User: The site on this target, a DUF2642 domain-containing protein from Bacillales, features a strand lysine that meets an aspartate from an antibody Fv. What holds the pair together?

Target: MNEKWNLNDPYVYGALNGLLNQPISVQTPRGSVRGMLRKVMPDHIVVQMGGAPFYIRINQIIWFKPEATRITPDSAE

Starting Fv: VH: QVQLQQSAAELARPGASVKMSCKASGYTFTSHYMHWIKQRPGQGLEWIGYINPGVGHIEYNQKFRDKTTLTADKSSSTAYMQLSSLTSEDSAVYYCARDSDIYTDLEYWGQGTLVTVSA VL: QAVVTQESALTTSPGETVTLTCRSSTGAVTTSNNANWVQEKPDHLFTGLIGGTSNRFPGVPARFSGSLIGDKAALTITGAQTEDEAIYFCALHYGKLLVFGGGTKLTVL

Here is the predicted structure of the unmutated complex.
Amino acid sequence: MNEKWNLNDPYVYGALNGLLNQPISVQTPRGSVRGMLRKVMPDHIVVQMGGAPFYIRINQIIWFKPEATRITPDSAE
Amino acid sequence: QVQLQQSAAELARPGASVKMSCKASGYTFTSHYMHWIKQRPGQGLEWIGYINPGVGHIEYNQKFRDKTTLTADKSSSTAYMQLSSLTSEDSAVYYCARDSDIYTDLEYWGQGTLVTVSA
Amino acid sequence: QAVVTQESALTTSPGETVTLTCRSSTGAVTTSNNANWVQEKPDHLFTGLIGGTSNRFPGVPARFSGSLIGDKAALTITGAQTEDEAIYFCALHYGKLLVFGGGTKLTVL
Repeated sequence: MNEKWNLNDPYVYGALNGLLNQPISVQTPRGSVRGMLRKVMPDHIVVQMGGAPFYIRINQIIWFKPEATRITPDSAE
Repeated sequence: QVQLQQSAAELARPGASVKMSCKASGYTFTSHYMHWIKQRPGQGLEWIGYINPGVGHIEYNQKFRDKTTLTADKSSSTAYMQLSSLTSEDSAVYYCARDSDIYTDLEYWGQGTLVTVSA
Repeated sequence: QAVVTQESALTTSPGETVTLTCRSSTGAVTTSNNANWVQEKPDHLFTGLIGGTSNRFPGVPARFSGSLIGDKAALTITGAQTEDEAIYFCALHYGKLLVFGGGTKLTVL
């Protein structure tokens, strides 16, 4: 498991790291998750929606986008 | 039990380099980021950067990019930090710290490595 | 260039509630800043207390809590104890960058 890790999508990994601690929307085949991007690992990300962490496998991401901070409950105006 | 054991104190001359270590145990080394933090005597803390040891991804505080090199050895579960071109400003205690499962934060800390740079 | 500001010193008594604050020069502290709280005890003994603004790490006593109060991050110690005498640092994220405050020396008399 942890002997050798390769990134399947290194440019996606890089783009996600650029959004660390920012609100994002992530589309998966089962639906979308909107929340704060808290961690980027080689095979998954953690998006915090409300108080709940969502562990999303990178290979299940169809698209993601940054979100405006004014709409989130913890940064709403 | 998560433990971060850091290498012994270093005494070095200006212009030299030192490389210190942080040996991790009690968890899967490649599943967490490792941070490095500097504390000068009588001063606060400065974040140097972090490494994801699974893929070798590194982020530096720009202040330290030309001063420090972060590496990791997965086979020994050890993170390393090298300081180059030492000056008196590099005399400090240096810490490694591991993040938690959810955030890129500072849950577990090593005991620190003292670096003393003197002529 | 963000500056993170904390009270330099606070004094409390055993059993009292004390709140330490953490202010950002760039504006209000939000959950995007992922506030961290770290305790330093004598001989450079560092222990993580809180991450993610309010997430208490395992093994940290329940009297420690993290929150946002107004435009600042806060660490509240409910029912302070003499062993809580320490220096407390906050750290704020600005994206990938982490910036420490100057630390608050808490005295418990």

Model: That lysine, K39, forms a salt bridge with VH D99 and hydrogen-bonds to the CDR-H3 backbone. CDR-H2 lies against helix residues Y13 and N17, while VL reaches N21 and R38. All structures and binding effects here are computed, not measured.

Binder residues carry VH or VL, unprefixed residues are the target's, and numbering is sequential along each chain. Each mutant is compared with the reference, the best design so far.

User: Can VH H57->N out-bind the reference?

Model: No, it is predicted to fall far short. In CDR-H2, VH H57 hydrogen-bonds to Y13 and rests against both Y13 and N17. The mutant has no reliable pose, but asparagine probably cannot replace the ring's reach and flat surface.

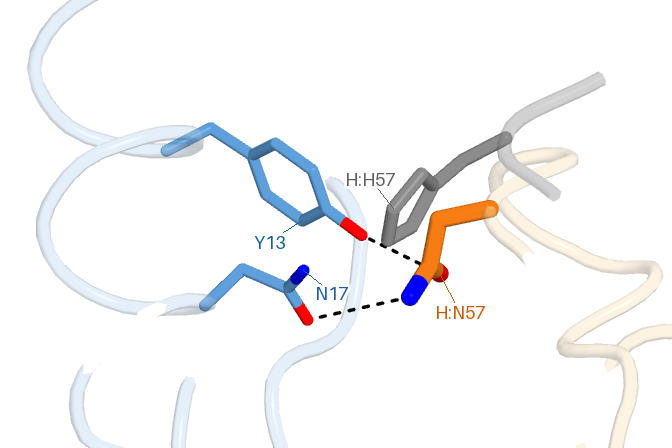
VH H57->N near Y13 and N17, with the old side chain gray, the new one orange and target residues blue. The close-ups each come from a single predicted structure, whose polar contacts are dashed; a bond that most other predictions lack is treated as absent in the text.

User: Would one expect VH V55->N to bind less well?

Model: Yes, weaker binding is predicted. VH V55, also in CDR-H2, nestles against W5, L7 and P42. The mutant's placement is uncertain, though a polar amide plausibly suits this greasy patch poorly.

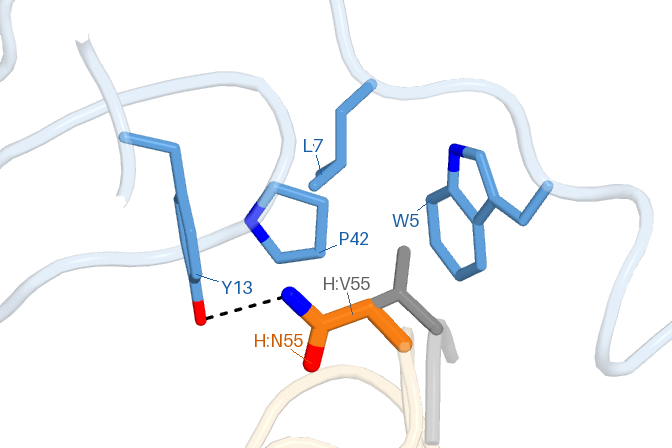
VH V55->N beside W5, L7, Y13 and P42.

User: Is VH Y33->N predicted to bind more strongly?

Model: No, it appears comparable, so the reference stays. VH Y33 in CDR-H1 hydrogen-bonds to the V40 backbone and leans on M41, whereas asparagine only grazes M41. VH N52 also loses its bond to Y13, and VH H57 its contact with N17. These losses leave the tie unexplained.

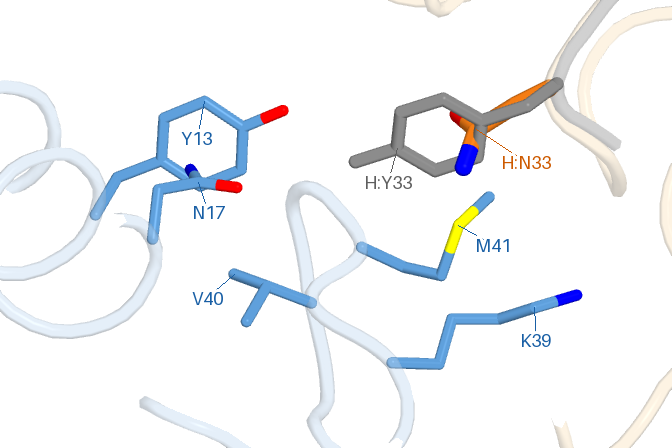
VH Y33->N with K39, V40 and M41.

User: Should I prioritize VH Y33->F?

Model: No, predicted binding falls, and no dependable pose emerges. Phenylalanine lacks the hydroxyl that can bond to V40. Since asparagine is tolerated, a polar group may matter more here than a ring.

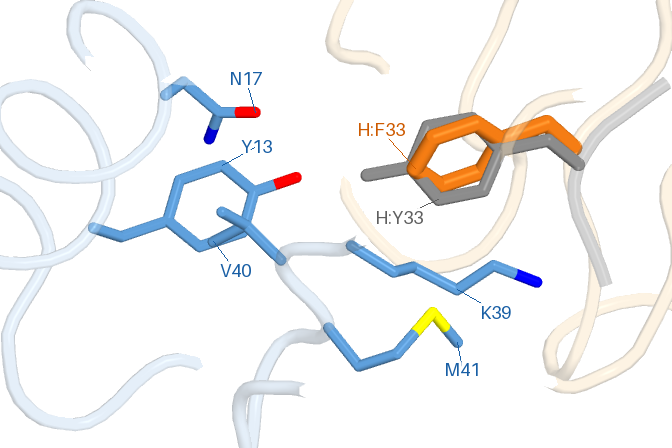
VH Y33->F with K39, V40 and M41.

User: Can VL N34->K beat the reference?

Model: No, it falls far short in the prediction. VL N34 in CDR-L1 only brushes N21 and R38. The mutant's pose is unresolved, but lysine could crowd this spot and bring positive charge near R38.

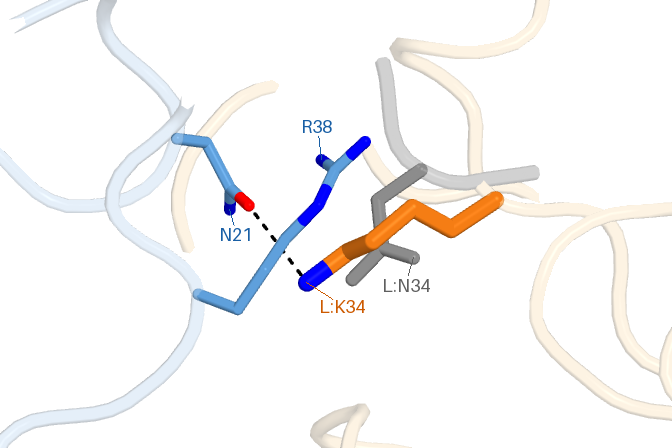
VL N34->K near N21 and R38.

User: Would you expect VL N34->Q to bind less well?

Model: Yes, much weaker binding is predicted, again without a trustworthy pose. Glutamine keeps the neutral amide and adds just a methylene, suggesting that length is a problem even without charge.

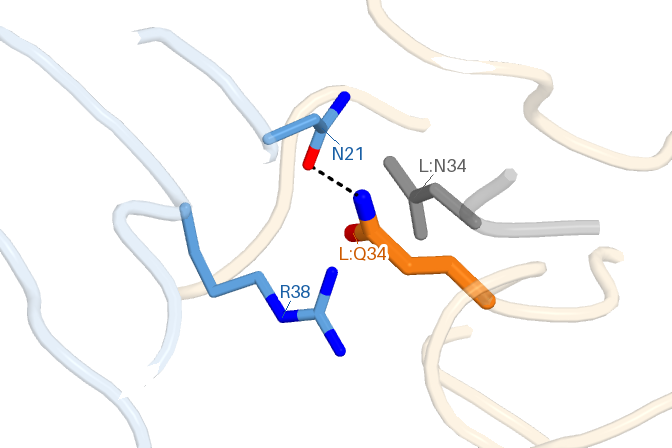
VL N34->Q near N21 and R38.

User: Is VL H93->Q predicted to bind more tightly?

Model: No, it is predicted to bind more weakly. VL H93 in CDR-L3 hydrogen-bonds to N21. The mutant cannot be placed with confidence; flexible glutamine may present its polar atoms less precisely than the ring.

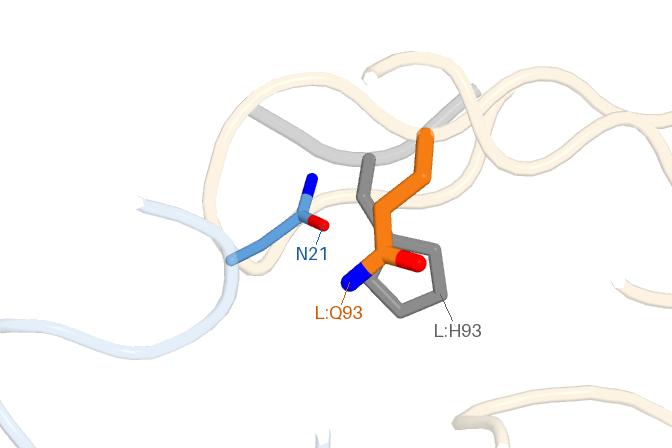
VL H93->Q beside N21.

User: Does VH D101->Y deserve priority?

Model: No, modelled binding drops sharply. VH D101 in CDR-H3 bonds to K39 through its backbone. With no reliable mutant pose, I can only infer that a bulky, uncharged ring upsets the loop beside that lysine.

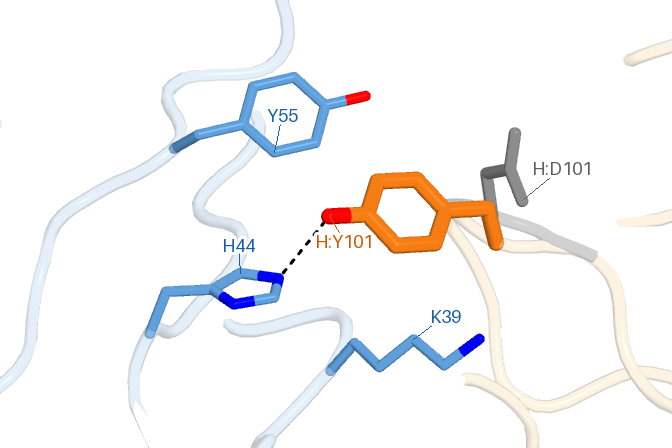
VH D101->Y with K39, H44 and Y55.

User: Can VH D101->I outdo the reference?

Model: No, it is predicted to fall short, and its pose is uncertain. Isoleucine is smaller than tyrosine but likewise removes the negative charge, which may help near K39 or help shape the loop.

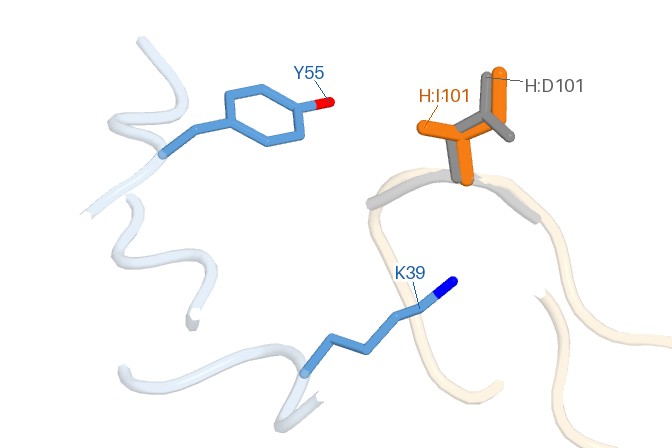
VH D101->I with K39 and Y55.

User: Would VL S32->I be expected to bind less well?

Model: No, better binding is predicted, and this becomes the reference. In CDR-L1, serine merely skims N21, P23 and M36. Isoleucine packs against M36, a plausible hydrophobic match, and its backbone bonds to R38.

VH shifts too: VH Y33 and VH Y50 meet L20, and VH V55 meets Y13, while VH N52 and VH H57 let go of Y13. The benefit may therefore extend beyond the local contact.

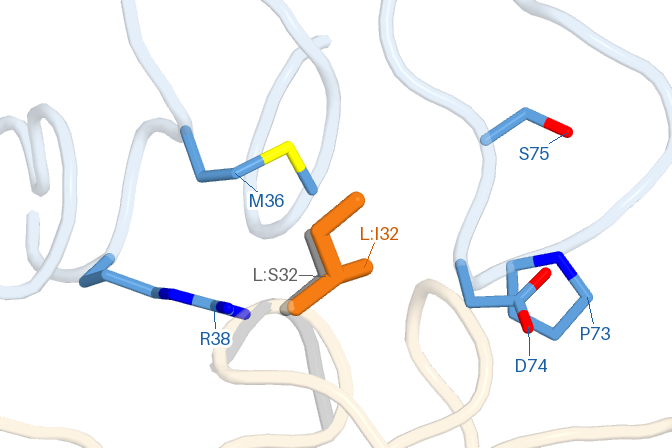
VL S32->I near M36 and R38, with the old binder laid onto the new pose.

User: Is VH N52->Y predicted to bind more strongly?

Model: No, its modelled binding is far weaker. In this reference, VH N52 of CDR-H2 hydrogen-bonds to the V40 backbone. The mutant yields no credible pose; tyrosine is probably too large for such a close approach.

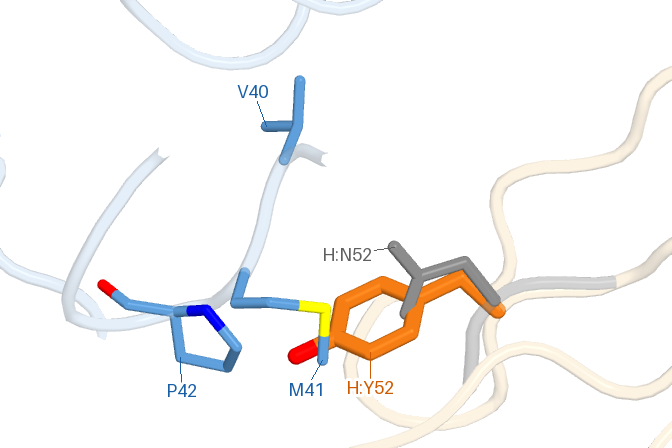
VH N52->Y near V40, M41 and P42, with the mutant laid onto the earlier design's pose.

User: Should I prioritize VH I102->T?

Model: Yes, predicted binding rises, and the edit joins the reference. Isoleucine at this CDR-H3 position rests on P53. Threonine keeps that contact and adds a hydrogen bond to Y55, so its mix of methyl and hydroxyl seems a better match.

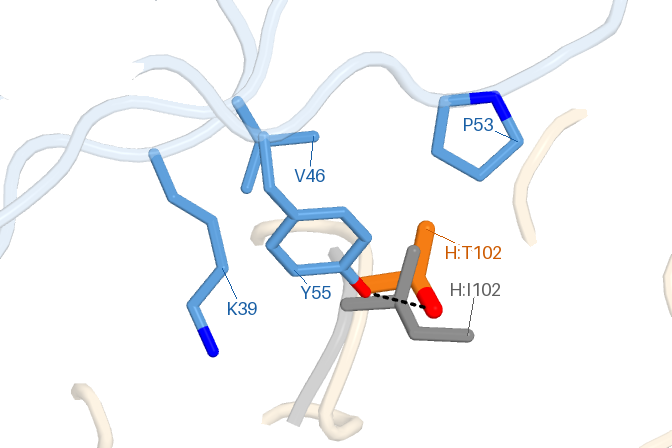
VH I102->T with K39, V46, P53 and Y55.

User: Can VH Y103->F out-bind the reference?

Model: No, it is predicted to fall far short. Both rings lie against R38 and Q48, but only tyrosine hydrogen-bonds to Q48. That points to the hydroxyl as an important anchor for CDR-H3.

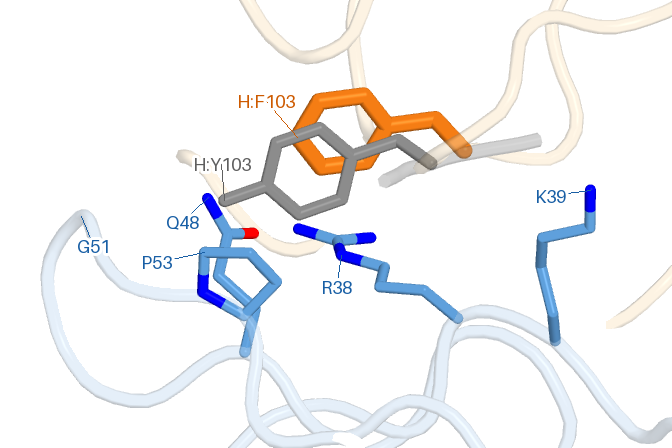
VH Y103->F with R38, Q48 and P53.

User: Would you expect VL I32->L to bind less well?

Model: Yes, weaker binding is predicted. Both isomers contact M36, so the contacts don't explain the difference. Isoleucine's branching near the backbone may suit the loop better.

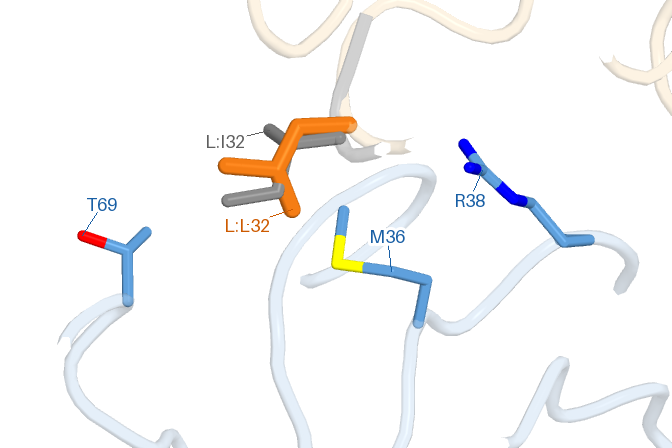
VL I32->L near M36 and R38.

User: Is VH S100->Y predicted to bind more tightly?

Model: No, its computed binding is weaker. The backbone bond from this CDR-H3 position to K39 survives, and the ring gains no target contact. The cause is unclear, though extra bulk could strain the loop.

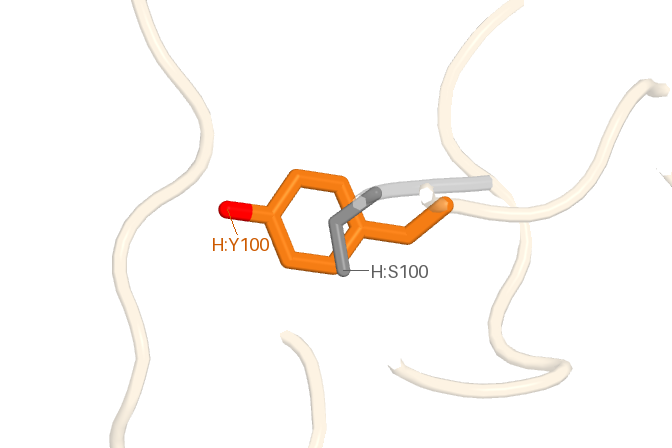
VH S100->Y, with no target residue close enough to be drawn.

User: Is VL N34->W one to prioritize?

Model: No, computed binding falls steeply. Asparagine now sits against R38, and tryptophan touches both R38 and N21. Added contact need not mean a better fit: as with lysine and glutamine, the larger side chain probably crowds the site.

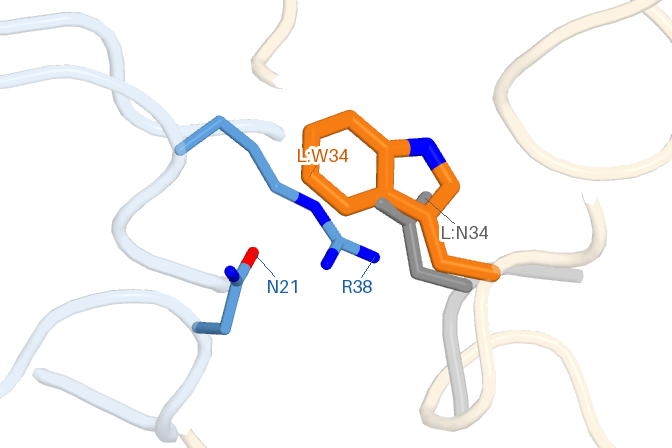
VL N34->W near N21 and R38.

User: Can VH D101->S beat the reference?

Model: No, it falls short in the prediction. The backbone bond to K39 disappears, and serine only grazes K39, V46 and Y55, although VH T104 gains a bond to the R38 backbone. Small, branched and aromatic replacements all trail aspartate, suggesting its carboxylate matters beyond size.

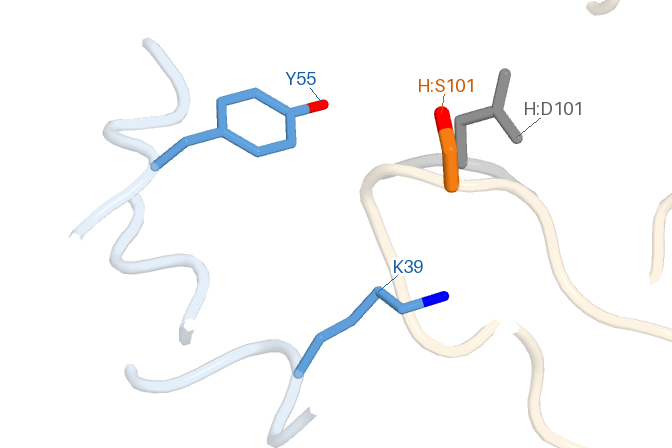
VH D101->S with K39 and Y55.

User: Would one expect VH T104->V to bind less well?

Model: No, better binding is predicted, making this the reference. In CDR-H3, threonine touches L20 and hydrogen-bonds to N21; valine instead lies against K39, presumably along its hydrocarbon stem. VH T102 gains packing on Y55 and VH Y103 a backbone bond to K39, while VL I32 leaves M36. A snugger loop around K39 may outweigh the losses.

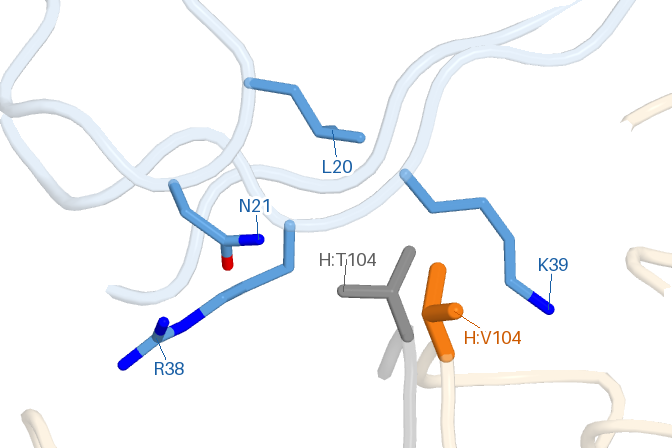
VH T104->V with L20, N21, R38 and K39.

User: Which design is best overall?

Model: The one carrying VL S32->I + VH I102->T + VH T104->V. It has a confidently modelled interface and is predicted to bind far better than the start.

Final Fv: VH: QVQLQQSAAELARPGASVKMSCKASGYTFTSHYMHWIKQRPGQGLEWIGYINPGVGHIEYNQKFRDKTTLTADKSSSTAYMQLSSLTSEDSAVYYCARDSDTYVDLEYWGQGTLVTVSA VL: QAVVTQESALTTSPGETVTLTCRSSTGAVTTINNANWVQEKPDHLFTGLIGGTSNRFPGVPARFSGSLIGDKAALTITGAQTEDEAIYFCALHYGKLLVFGGGTKLTVL

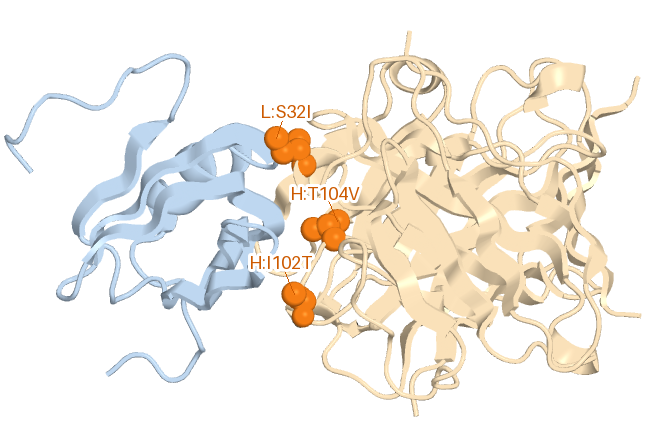
The final complex, with the target pale blue, the binder pale orange and side chains that differ from the start as orange spheres.

User: What does this target want from a binder?

Model: The predictions favor surrounding K39 with charge from VH D99, backbone bonds from VH S100 and VH Y103, and a small hydrophobe at VH V104. They favor hydroxyls at VH T102 and VH Y103, for Y55 and Q48. R38 pairs with the backbone of VL T31 and VL I32, and with a compact VL N34.

Around V40, the preference is for polar partners at VH Y33 and VH N52, with nonpolar VH V55 against M41 and P42 and the VH H57 ring by N17. VH D101 and VL H93 are worth keeping, though neither is a prominent final contact.

The predictions argue against enlarging VL N34, VH N52 or VH S100, removing the acid at VH D101, swapping VL I32 for leucine, or trading VH Y33 or VH Y103 for phenylalanine.